# Mutations in an antibody Fv directed against a PemK-like protein

A methionine stands out in an arginine-rich loop of the PemK-like protein from Methanoregulaceae, offering a hydrophobic handhold among charged neighbours. This loop and the adjacent strands form the site addressed here by an antibody Fv.

Target sequence: MSRYRKGDVILARIRISERGMAKIRPAVVIATLGEDLLLYPISHTPSWDQASVPLSLNDFIEGGLDILDDSHILTGQAVKISMSEVLGKKGRLSGPAMEILPTLTGP

Starting Fv: VH: QVQLVQSGAEVKKPGASVKVSCKGSGYNFIKYPIHWVRQAPGQRLEWIGEILAEVLGIKYNQKFKGRVTLTVDISASTAYMELSSLRSEDTAVYYCARPIDDSPTIIDIWGQGTLVTVSS VL: DVVMTQSPLSLPVTPGEPASISCRSSQSLLDSNGNNYLNWYLQKPGQSPQLLIYGASKRASGVPDRFSGSGSGTDFTLKISRVEAEDVGVYYCMQTLQLPYTFGQGTKVEIK

Co-folded model of the target and the binder:
């Protein structure tokens, strides 16, 4: 059903909370919701008042070779998008990298 | 100096195919989608599709289902649009275009256009 | 598909007079952040389209300030405060909120 699964890093048209329009931006898939995806955006400019987690090439088990230094997963800025806004897959995060994200914590 | 330069005009018969090229220069070709838009004589502009070379991401207008194919040659920084089973109503100027850097939906840079004439 | 409807389709003007072009969409072009996904283009005779306005109201680089855009949601307006001879051509609105992207019919502005 879904081409994309939790832990994938994709490129998609993503609207952020600032005044900007949608931009092509990398993001981590954290859930599939029917024909929609729940994502954490990836940025080199983390917000001072929102949670983020550093991201490096060592966090990828697939792809990720052209990700910028000082990248962060914006865990305080989850977004929901339609699958139609997804342009393609950039890579996949490791199990350990996913476990430190807020939606992965569990007993 | 960001530029999109398209291939020259084509005259085709009904039932044939045409392949229009669009060479990008002055920017990182794989990071920006190439959109294709056409305009029949006296008609409105019509979006055909887009291709993002970075992930080979392709979106098509369903109106053209099965007749249009978008491809890229990354080493040549060139996008291609192929339209098959041509009809007289496909006579149009075909444009490639790309968005401005930060706003993928704000299409600002256009090729010069390629006239495709379909006649018997 | 989102249907874009322009009015008028033909607009003869005298140089120095104002012009106003309406564009309506069949559904809202607002995103959740309050941005409108509407662009205005001018296509001069024999040329490729050129961007005038994006986000309903923001002028593209190099566009004279006699061009202004307004409106939100489903109703949009392009105004030219004083038409110049170089402003002749066909004006199009375009929505970029959802695929397929769609254009209005065009408004031909010409000197009467």
């Amino acid at each position: 059903m879904s081409r994309y699964r939790k832990g994938d890093v994709i490129l998609a048209r993503i609207r952020i909370s600032e005044r900007g329009m949608a931009k092509i931006r990398p993001a981590v898939v954290i859930a599939t919701l029917g024909e929609d995806l729940l994502l954490y955006p990836i940025s080199h400019t983390p917000s001072w008042d929102q949670a983020s987690v550093p991201l490096s090439l060592n966090d990828f088990i697939e792809g990720g070779l052209d990700i910028l230094d000082d990248s962060h997963i914006l865990t305080g800025q989850a977004v929901k998008i339609s699958m139609s806004e997804v342009l393609g897959k950039k890579g996949r995060l490791s199990g350990p990298a996913m476990e430190i994200l807020p939606t992965l914590t569990g007993p | 100096q960001v530029q999109l330069v398209q291939s020259g005009a084509e005259v085709k018969k009904p039932g044939a195919s045409v392949k229009v090229s669009c060479k990008g220069s002055g920017y990182n070709f794989i990071k920006y989608p190439i959109h294709w838009v056409r305009q029949a004589p006296g008609q409105r502009l019509e979006w055909i599709g887009e291709i993002l070379a970075e992930v080979l991401g392709i979106k098509y207008n369903q109106k053209f289902k099965g007749r249009v194919t978008l491809t890229v040659d990354i080493s040549a920084s060139t996008a291609y649009m192929e339209l098959s089973s041509l009809r007289s109503e496909d006579t149009a100027v075909y444009y490639c275009a790309r968005p401005i850097d930060d706003s993928p939906t704000i299409i600002d840079i256009w090729g010069q256009g390629t006239l495709v004439t379909v006649s018997s | 598909d989102v249907v874009m409807t322009q009015s008028p389709l033909s607009l003869p003007v005298t140089p120095g007079e104002p012009a106003s072009i309406s564009c309506r969409s069949s559904q809202s072009l607002l995103d959740s952040n309050g941005n409108n996904y509407l662009n205005w283009y001018l296509q001069k005779p024999g040329q490729s389209p050129q961007l005038l306005i994006y986000g309903a109201s923001k002028r593209a680089s190099g566009v004279p300030d006699r061009f202004s855009g307004s409106g939100s949601g489903t109703d949009f307006t392009l105004k030219i405060s004083r038409v110049e001879a170089e402003d002749v051509g066909v004006y199009y609105c375009m929505q970029t909120l959802q695929l397929p992207y769609t254009f209005g019919q065009g408004t031909k502005v010409e000197i009467k």

All structures and changes in binding come from computational prediction, not from laboratory measurement. Residues are numbered sequentially along each chain, without an antibody numbering scheme. Each mutant is compared with the parent, meaning the best design up to that point.

In the starting model, light-chain CDR-L1 meets the target loop from Arg15 to Ala22, which includes the methionine, Met21. Heavy-chain CDR-H3 lies against target Met21, Lys23 and Ile24. CDR-H2 covers target Leu11, Ile24 and Leu87, with salt bridges to target Arg13 and Lys90.

## Light-chain Tyr37→Asn

The light-chain Tyr37→Asn mutant scores below the parent, so tyrosine stays. This CDR-L1 residue rests against target Met21 and hydrogen-bonds to target Arg15 and the Ala22 backbone. The mutant cannot be placed reliably on the target, leaving its contacts unknown. Asparagine can form hydrogen bonds, but probably lacks the reach and broad surface that let tyrosine serve polar and hydrophobic partners together.

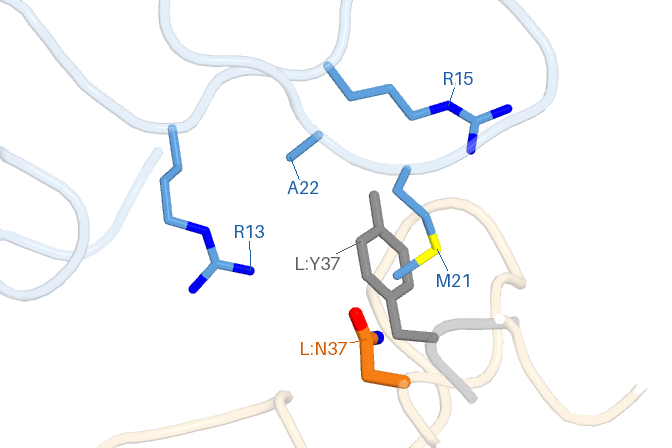
Light-chain Tyr37→Asn, with the old side chain in gray, the new one in orange, and target Arg13, Arg15, Met21 and Ala22 in blue. Dashes in these pictures mark polar contacts in a single prediction; the text follows the consensus of the predictions, so the two can differ.

## Heavy-chain Glu54→Arg

Heavy-chain Glu54→Arg gives a far poorer predicted binder and is discarded. In CDR-H2, the glutamate touches target Leu11 and forms a salt bridge with target Lys90, although it also lies near the like charge of target Asp66. No dependable arrangement emerges for the mutant. Arginine might have suited Asp66, but it would turn attraction to Lys90 into repulsion, and the result suggests that the lysine is the more important neighbour.

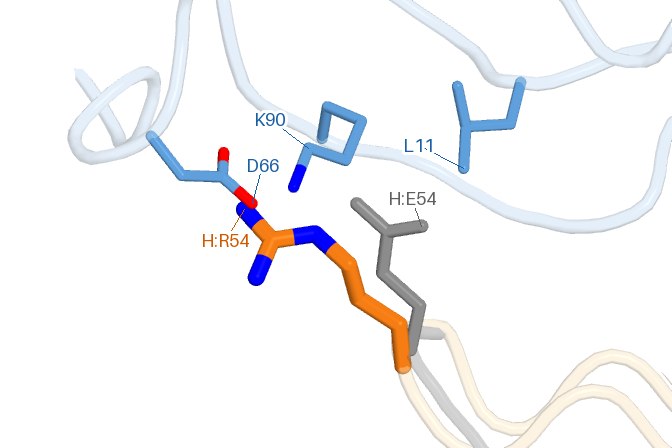
Heavy-chain Glu54→Arg, overlaid on the parent's pose, with target Leu11, Asp66 and Lys90.

## Heavy-chain Thr105→Ser

With heavy-chain Thr105→Ser the modelled interface improves, and this mutant becomes the parent. The CDR-H3 threonine only grazes target Arg13 and Met21, and serine keeps just the faint contact with Met21. These contacts do not explain the gain. Removing a methyl group while keeping the hydroxyl may let the loop settle more comfortably.

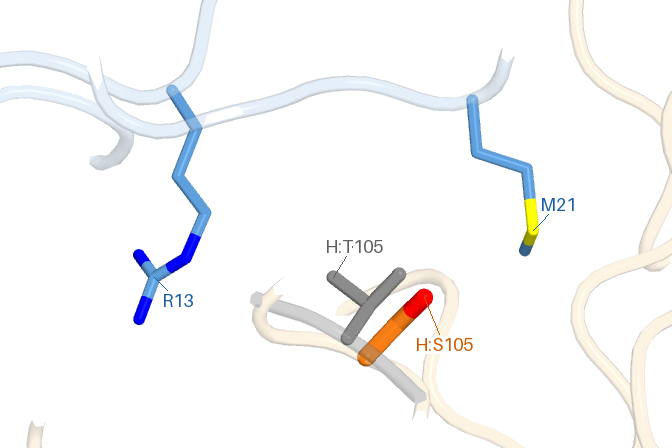
Heavy-chain Thr105→Ser beside target Arg13 and Met21.

## Heavy-chain Pro33→Phe

Heavy-chain Pro33→Phe ranks worse than the parent and is not retained. The CDR-H1 proline sits against target Ile24, whereas phenylalanine also reaches target Arg13 and Leu87. Elsewhere, heavy-chain Lys59 loses its hydrogen bond to the target Val86 backbone, and heavy-chain Pro104 no longer leans on target Lys23. The bulky, rigid ring seems to win its own contacts at the expense of the surrounding fit.

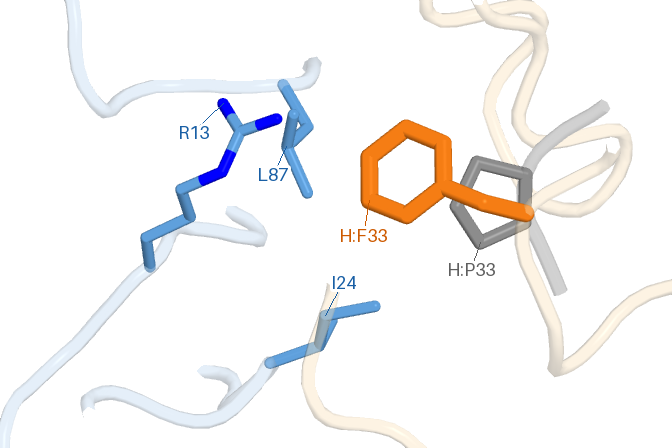
Heavy-chain Pro33→Phe with target Arg13, Ile24 and Leu87.

## Heavy-chain Asp102→Asn

The heavy-chain Asp102→Asn mutant scores about level with the parent, which is kept. Aspartate, in CDR-H3, lies along target Lys23 and forms a salt bridge with it. Asparagine gives up the charge pairing but preserves the packing, and its backbone hydrogen-bonds to that of target Ile24. Heavy-chain Glu54 also gains packing against target Lys90. The negative charge thus appears dispensable when a residue of similar shape takes its place, perhaps because the new contacts compensate.

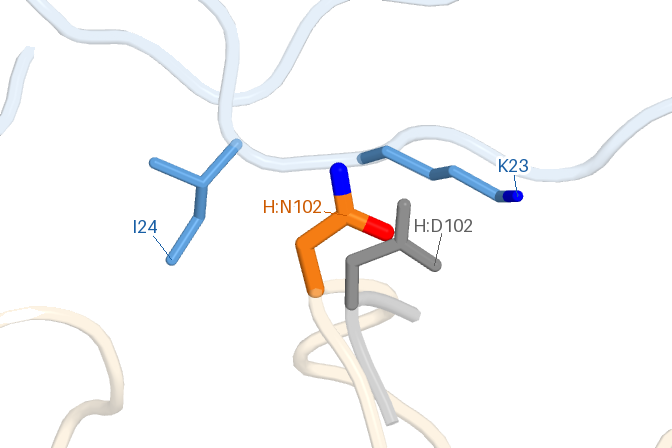
Heavy-chain Asp102→Asn next to target Lys23 and Ile24.

## Heavy-chain Ile58→Thr

Heavy-chain Ile58→Thr leaves the ranking essentially unchanged, and the parent stands. Neither residue makes lasting contact with the target from this CDR-H2 position. A smaller, more polar side chain presumably matters little where it has no partner across the interface.

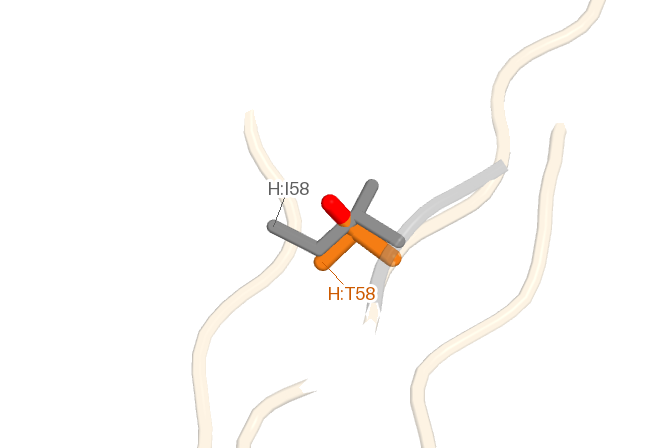
Heavy-chain Ile58→Thr, with no target residue near enough to be drawn.

## Heavy-chain Ile58→Met

The heavy-chain Ile58→Met mutant is a comparable predicted binder to the parent and is not adopted. Methionine is longer and more flexible than isoleucine, yet it too fails to engage the target consistently. Heavy-chain Lys59 gains contact with target Leu87, while heavy-chain Lys31 loses its salt bridge to target Asp66. These shifts may offset each other, or may both be minor.

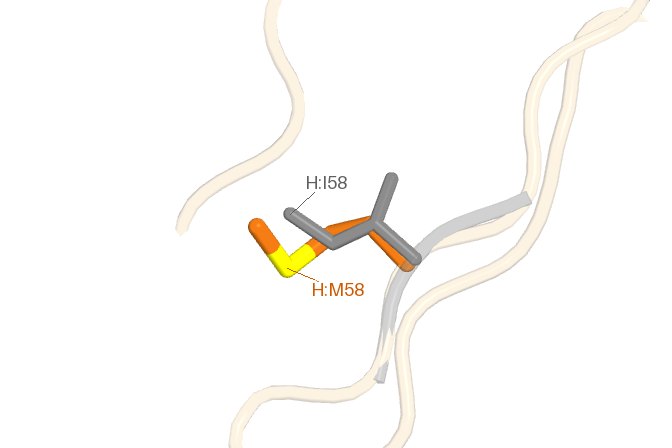
Heavy-chain Ile58→Met, with no target residue within drawing distance.

## Light-chain Tyr37→Ile

With light-chain Tyr37→Ile the modelled interface deteriorates, and tyrosine is again retained. Isoleucine maintains neither the hydrogen bonds to target Arg15 and the Ala22 backbone nor the contact with target Met21. Light-chain Asn35 also loses its hold on Met21, although heavy-chain Glu54 gains packing against target Lys90. Since a polar and a hydrophobic replacement both fall short, this position probably depends on the length of the aromatic side chain and its terminal hydroxyl.

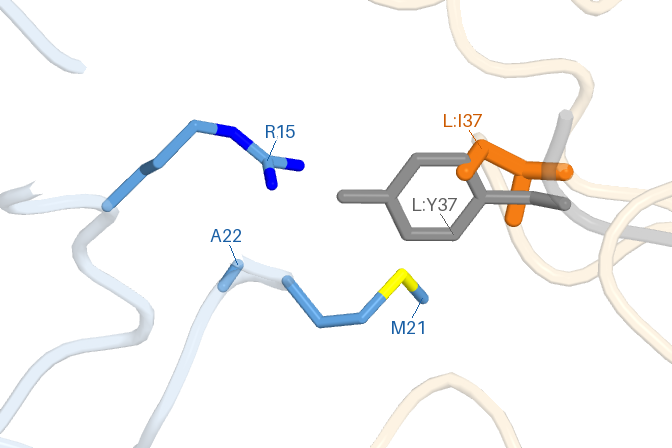
Light-chain Tyr37→Ile with target Arg15, Met21 and Ala22.

## Light-chain Asn35→Gln

Light-chain Asn35→Gln ranks on a par with the parent and is not carried forward. In the parent, this CDR-L1 asparagine hydrogen-bonds to the target Gly20 backbone and touches target Met21. Glutamine bonds instead to the target Arg19 backbone and lies against Gly20 and Met21, while heavy-chain Glu54 adds packing with target Lys90. The target loop appears to offer alternative backbone partners, so an amide of either length can do the job.

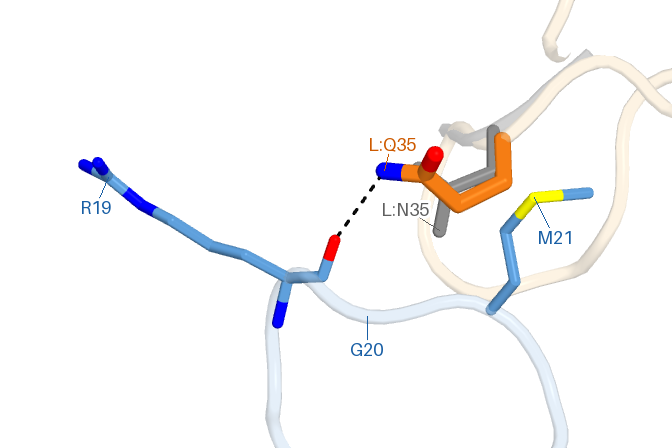
Light-chain Asn35→Gln alongside target Arg19, Gly20 and Met21.

## Heavy-chain Asp102→Gly

The heavy-chain Asp102→Gly mutant scores far below the parent and is dropped. Glycine removes the side chain that both touches target Lys23 and pairs with its charge, and the resulting complex is too uncertain for contacts to be assigned. Because neutral asparagine is tolerated, charge loss alone is an unlikely cause. Lost packing, greater flexibility in CDR-H3, or both would fit the two results better.

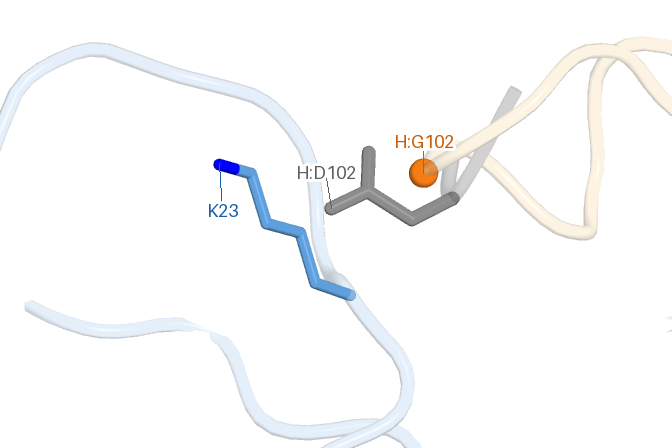
Heavy-chain Asp102→Gly and target Lys23.

## Heavy-chain Ser105→Asp

Heavy-chain Ser105→Asp yields a poorer predicted binder, so serine remains. Both residues merely brush target Met21, and the contacts offer no explanation. Although the site is rich in basic residues, aspartate finds no salt bridge here. With serine ahead of both threonine and aspartate, the position may simply favor a small, uncharged side chain.

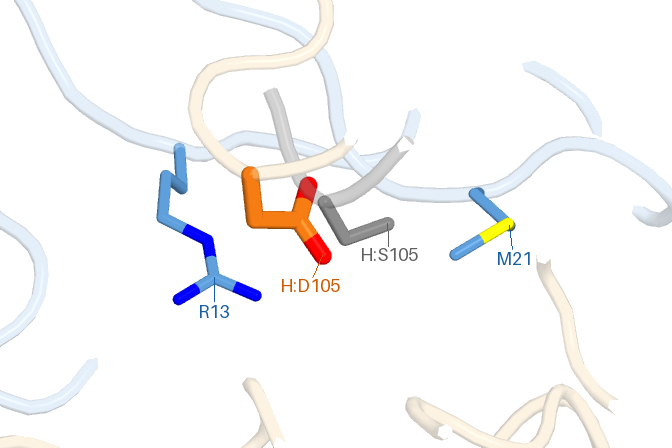
Heavy-chain Ser105→Asp near target Arg13 and Met21.

## Heavy-chain Ser103→Thr

Heavy-chain Ser103→Thr scores above the parent and is carried forward together with heavy-chain Ser105. At position 103 of CDR-H3, serine makes only glancing contact with target Ala22 and Lys23. Threonine nestles against target Met21 and hydrogen-bonds to Lys23. Its added methyl group plausibly supplies hydrophobic surface, while the branched side chain may help orient the hydroxyl.

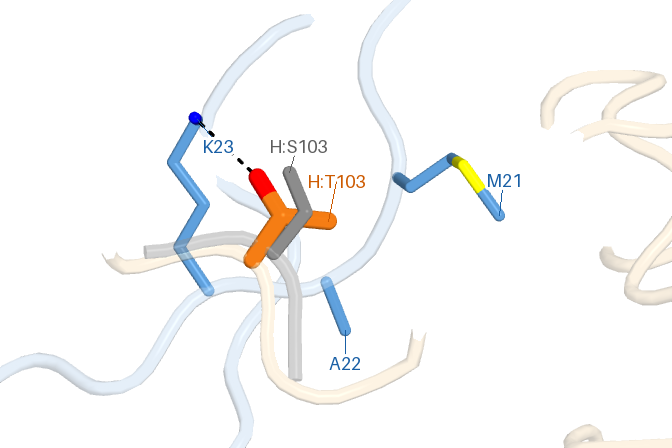
Heavy-chain Ser103→Thr with target Met21, Ala22 and Lys23.

## Heavy-chain Tyr32→His

The heavy-chain Tyr32→His mutant ranks about the same as the parent, which stays in place. Neither ring holds a persistent contact with the target from this CDR-H1 position. Heavy-chain Asp102 loses a salt bridge to target Arg25, and heavy-chain Thr103 loses its hydrogen bond to target Lys23. Neither interaction therefore seems decisive, which cautions against crediting the threonine's advantage to that hydrogen bond alone.

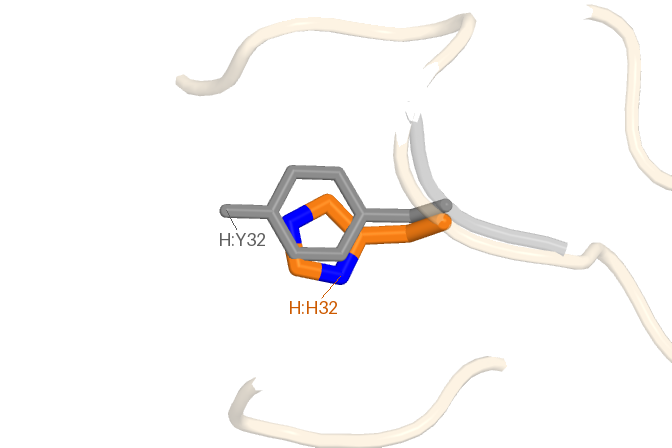
Heavy-chain Tyr32→His, with no target residue close enough to appear.

## Heavy-chain Pro33→Met

Heavy-chain Pro33→Met produces a better predicted binder, which becomes the parent. Where proline touches target Ile24, methionine reaches target Leu87, and heavy-chain Leu52 shifts the opposite way, from Leu87 to Ile24. At target Met21, heavy-chain Ile106 gains contact as heavy-chain Thr103 loses it. Phenylalanine at position 33 also reaches Leu87 yet ranks worse, so that contact alone is unlikely to explain the gain. A flexible, unbranched side chain probably fits this hydrophobic patch more easily than a ring, although the two mutations are made in different parents.

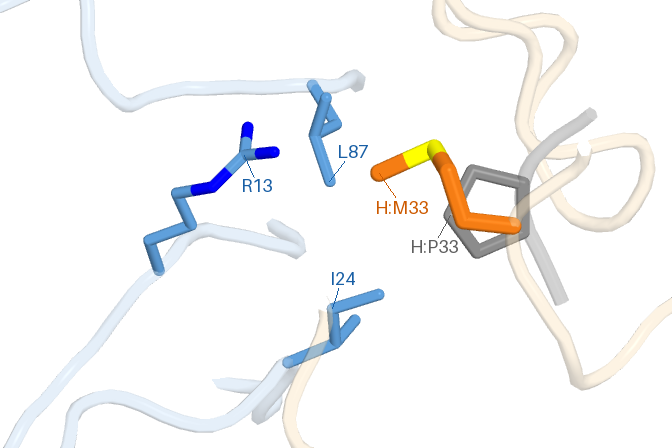
Heavy-chain Pro33→Met among target Arg13, Ile24 and Leu87.

## Heavy-chain Tyr32→His

In the new parent, heavy-chain Tyr32→His again makes no appreciable difference to the ranking and is left out. As before, neither residue settles against the target. The hydrogen bond from heavy-chain Thr103 to target Lys23 disappears, as does that from light-chain Asn35 to the target Arg19 backbone. The agreement between two parents suggests that the choice of ring here matters little.

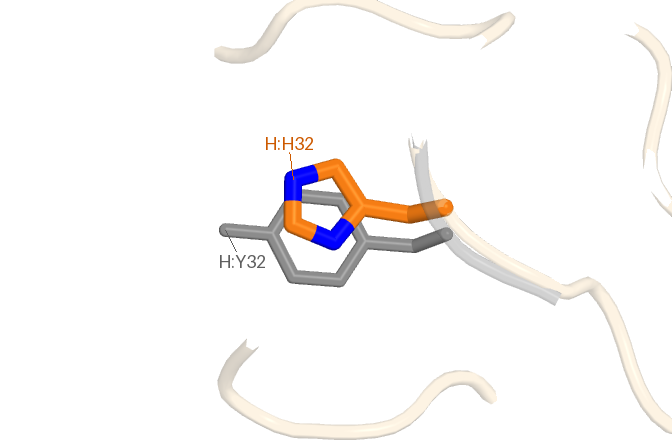
Heavy-chain Tyr32→His, with the target too distant to be drawn.

## The resulting design and what the target favors

The best design overall combines heavy-chain Pro33→Met, Ser103→Thr and Thr105→Ser. It ranks far better than the starting Fv, and its interface is predicted with confidence.

Final Fv: VH: QVQLVQSGAEVKKPGASVKVSCKGSGYNFIKYMIHWVRQAPGQRLEWIGEILAEVLGIKYNQKFKGRVTLTVDISASTAYMELSSLRSEDTAVYYCARPIDDTPSIIDIWGQGTLVTVSS VL: DVVMTQSPLSLPVTPGEPASISCRSSQSLLDSNGNNYLNWYLQKPGQSPQLLIYGASKRASGVPDRFSGSGSGTDFTLKISRVEAEDVGVYYCMQTLQLPYTFGQGTKVEIK

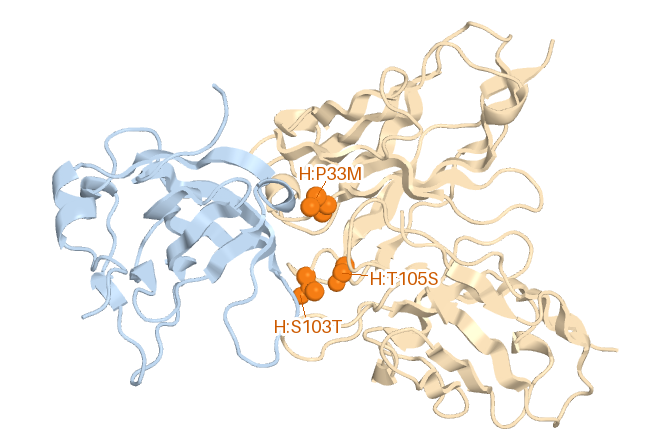
The whole final complex, with the target in pale blue, the Fv in pale orange and the side chains that differ from the start as orange spheres.

The predictions favor hydrophobic contacts bordered by acidic partners for the target's basic residues. Heavy-chain Met33, Leu52 and Val55 cover target Leu87, Ile24 and Leu11, while heavy-chain Ile106 meets target Met21. Heavy-chain Glu50 and Glu54 pair with target Arg13 and Lys90, and light-chain Asp31 with target Arg15, though of these acids only Glu54 is tested by mutation.

At the target's Met21 loop, the models prefer tyrosine at light-chain position 37 and accept either amide at 35. In the heavy chain they favor flexible methionine at 33, aspartate or asparagine at 102, threonine at 103 and serine at 105, while the mutations tried at 32 and 58 offer no advantage. They argue against shortening light-chain Tyr37 and, in the heavy chain, against a bulky ring at 33, aspartate at 105 and, above all, charge reversal at 54 or glycine at 102.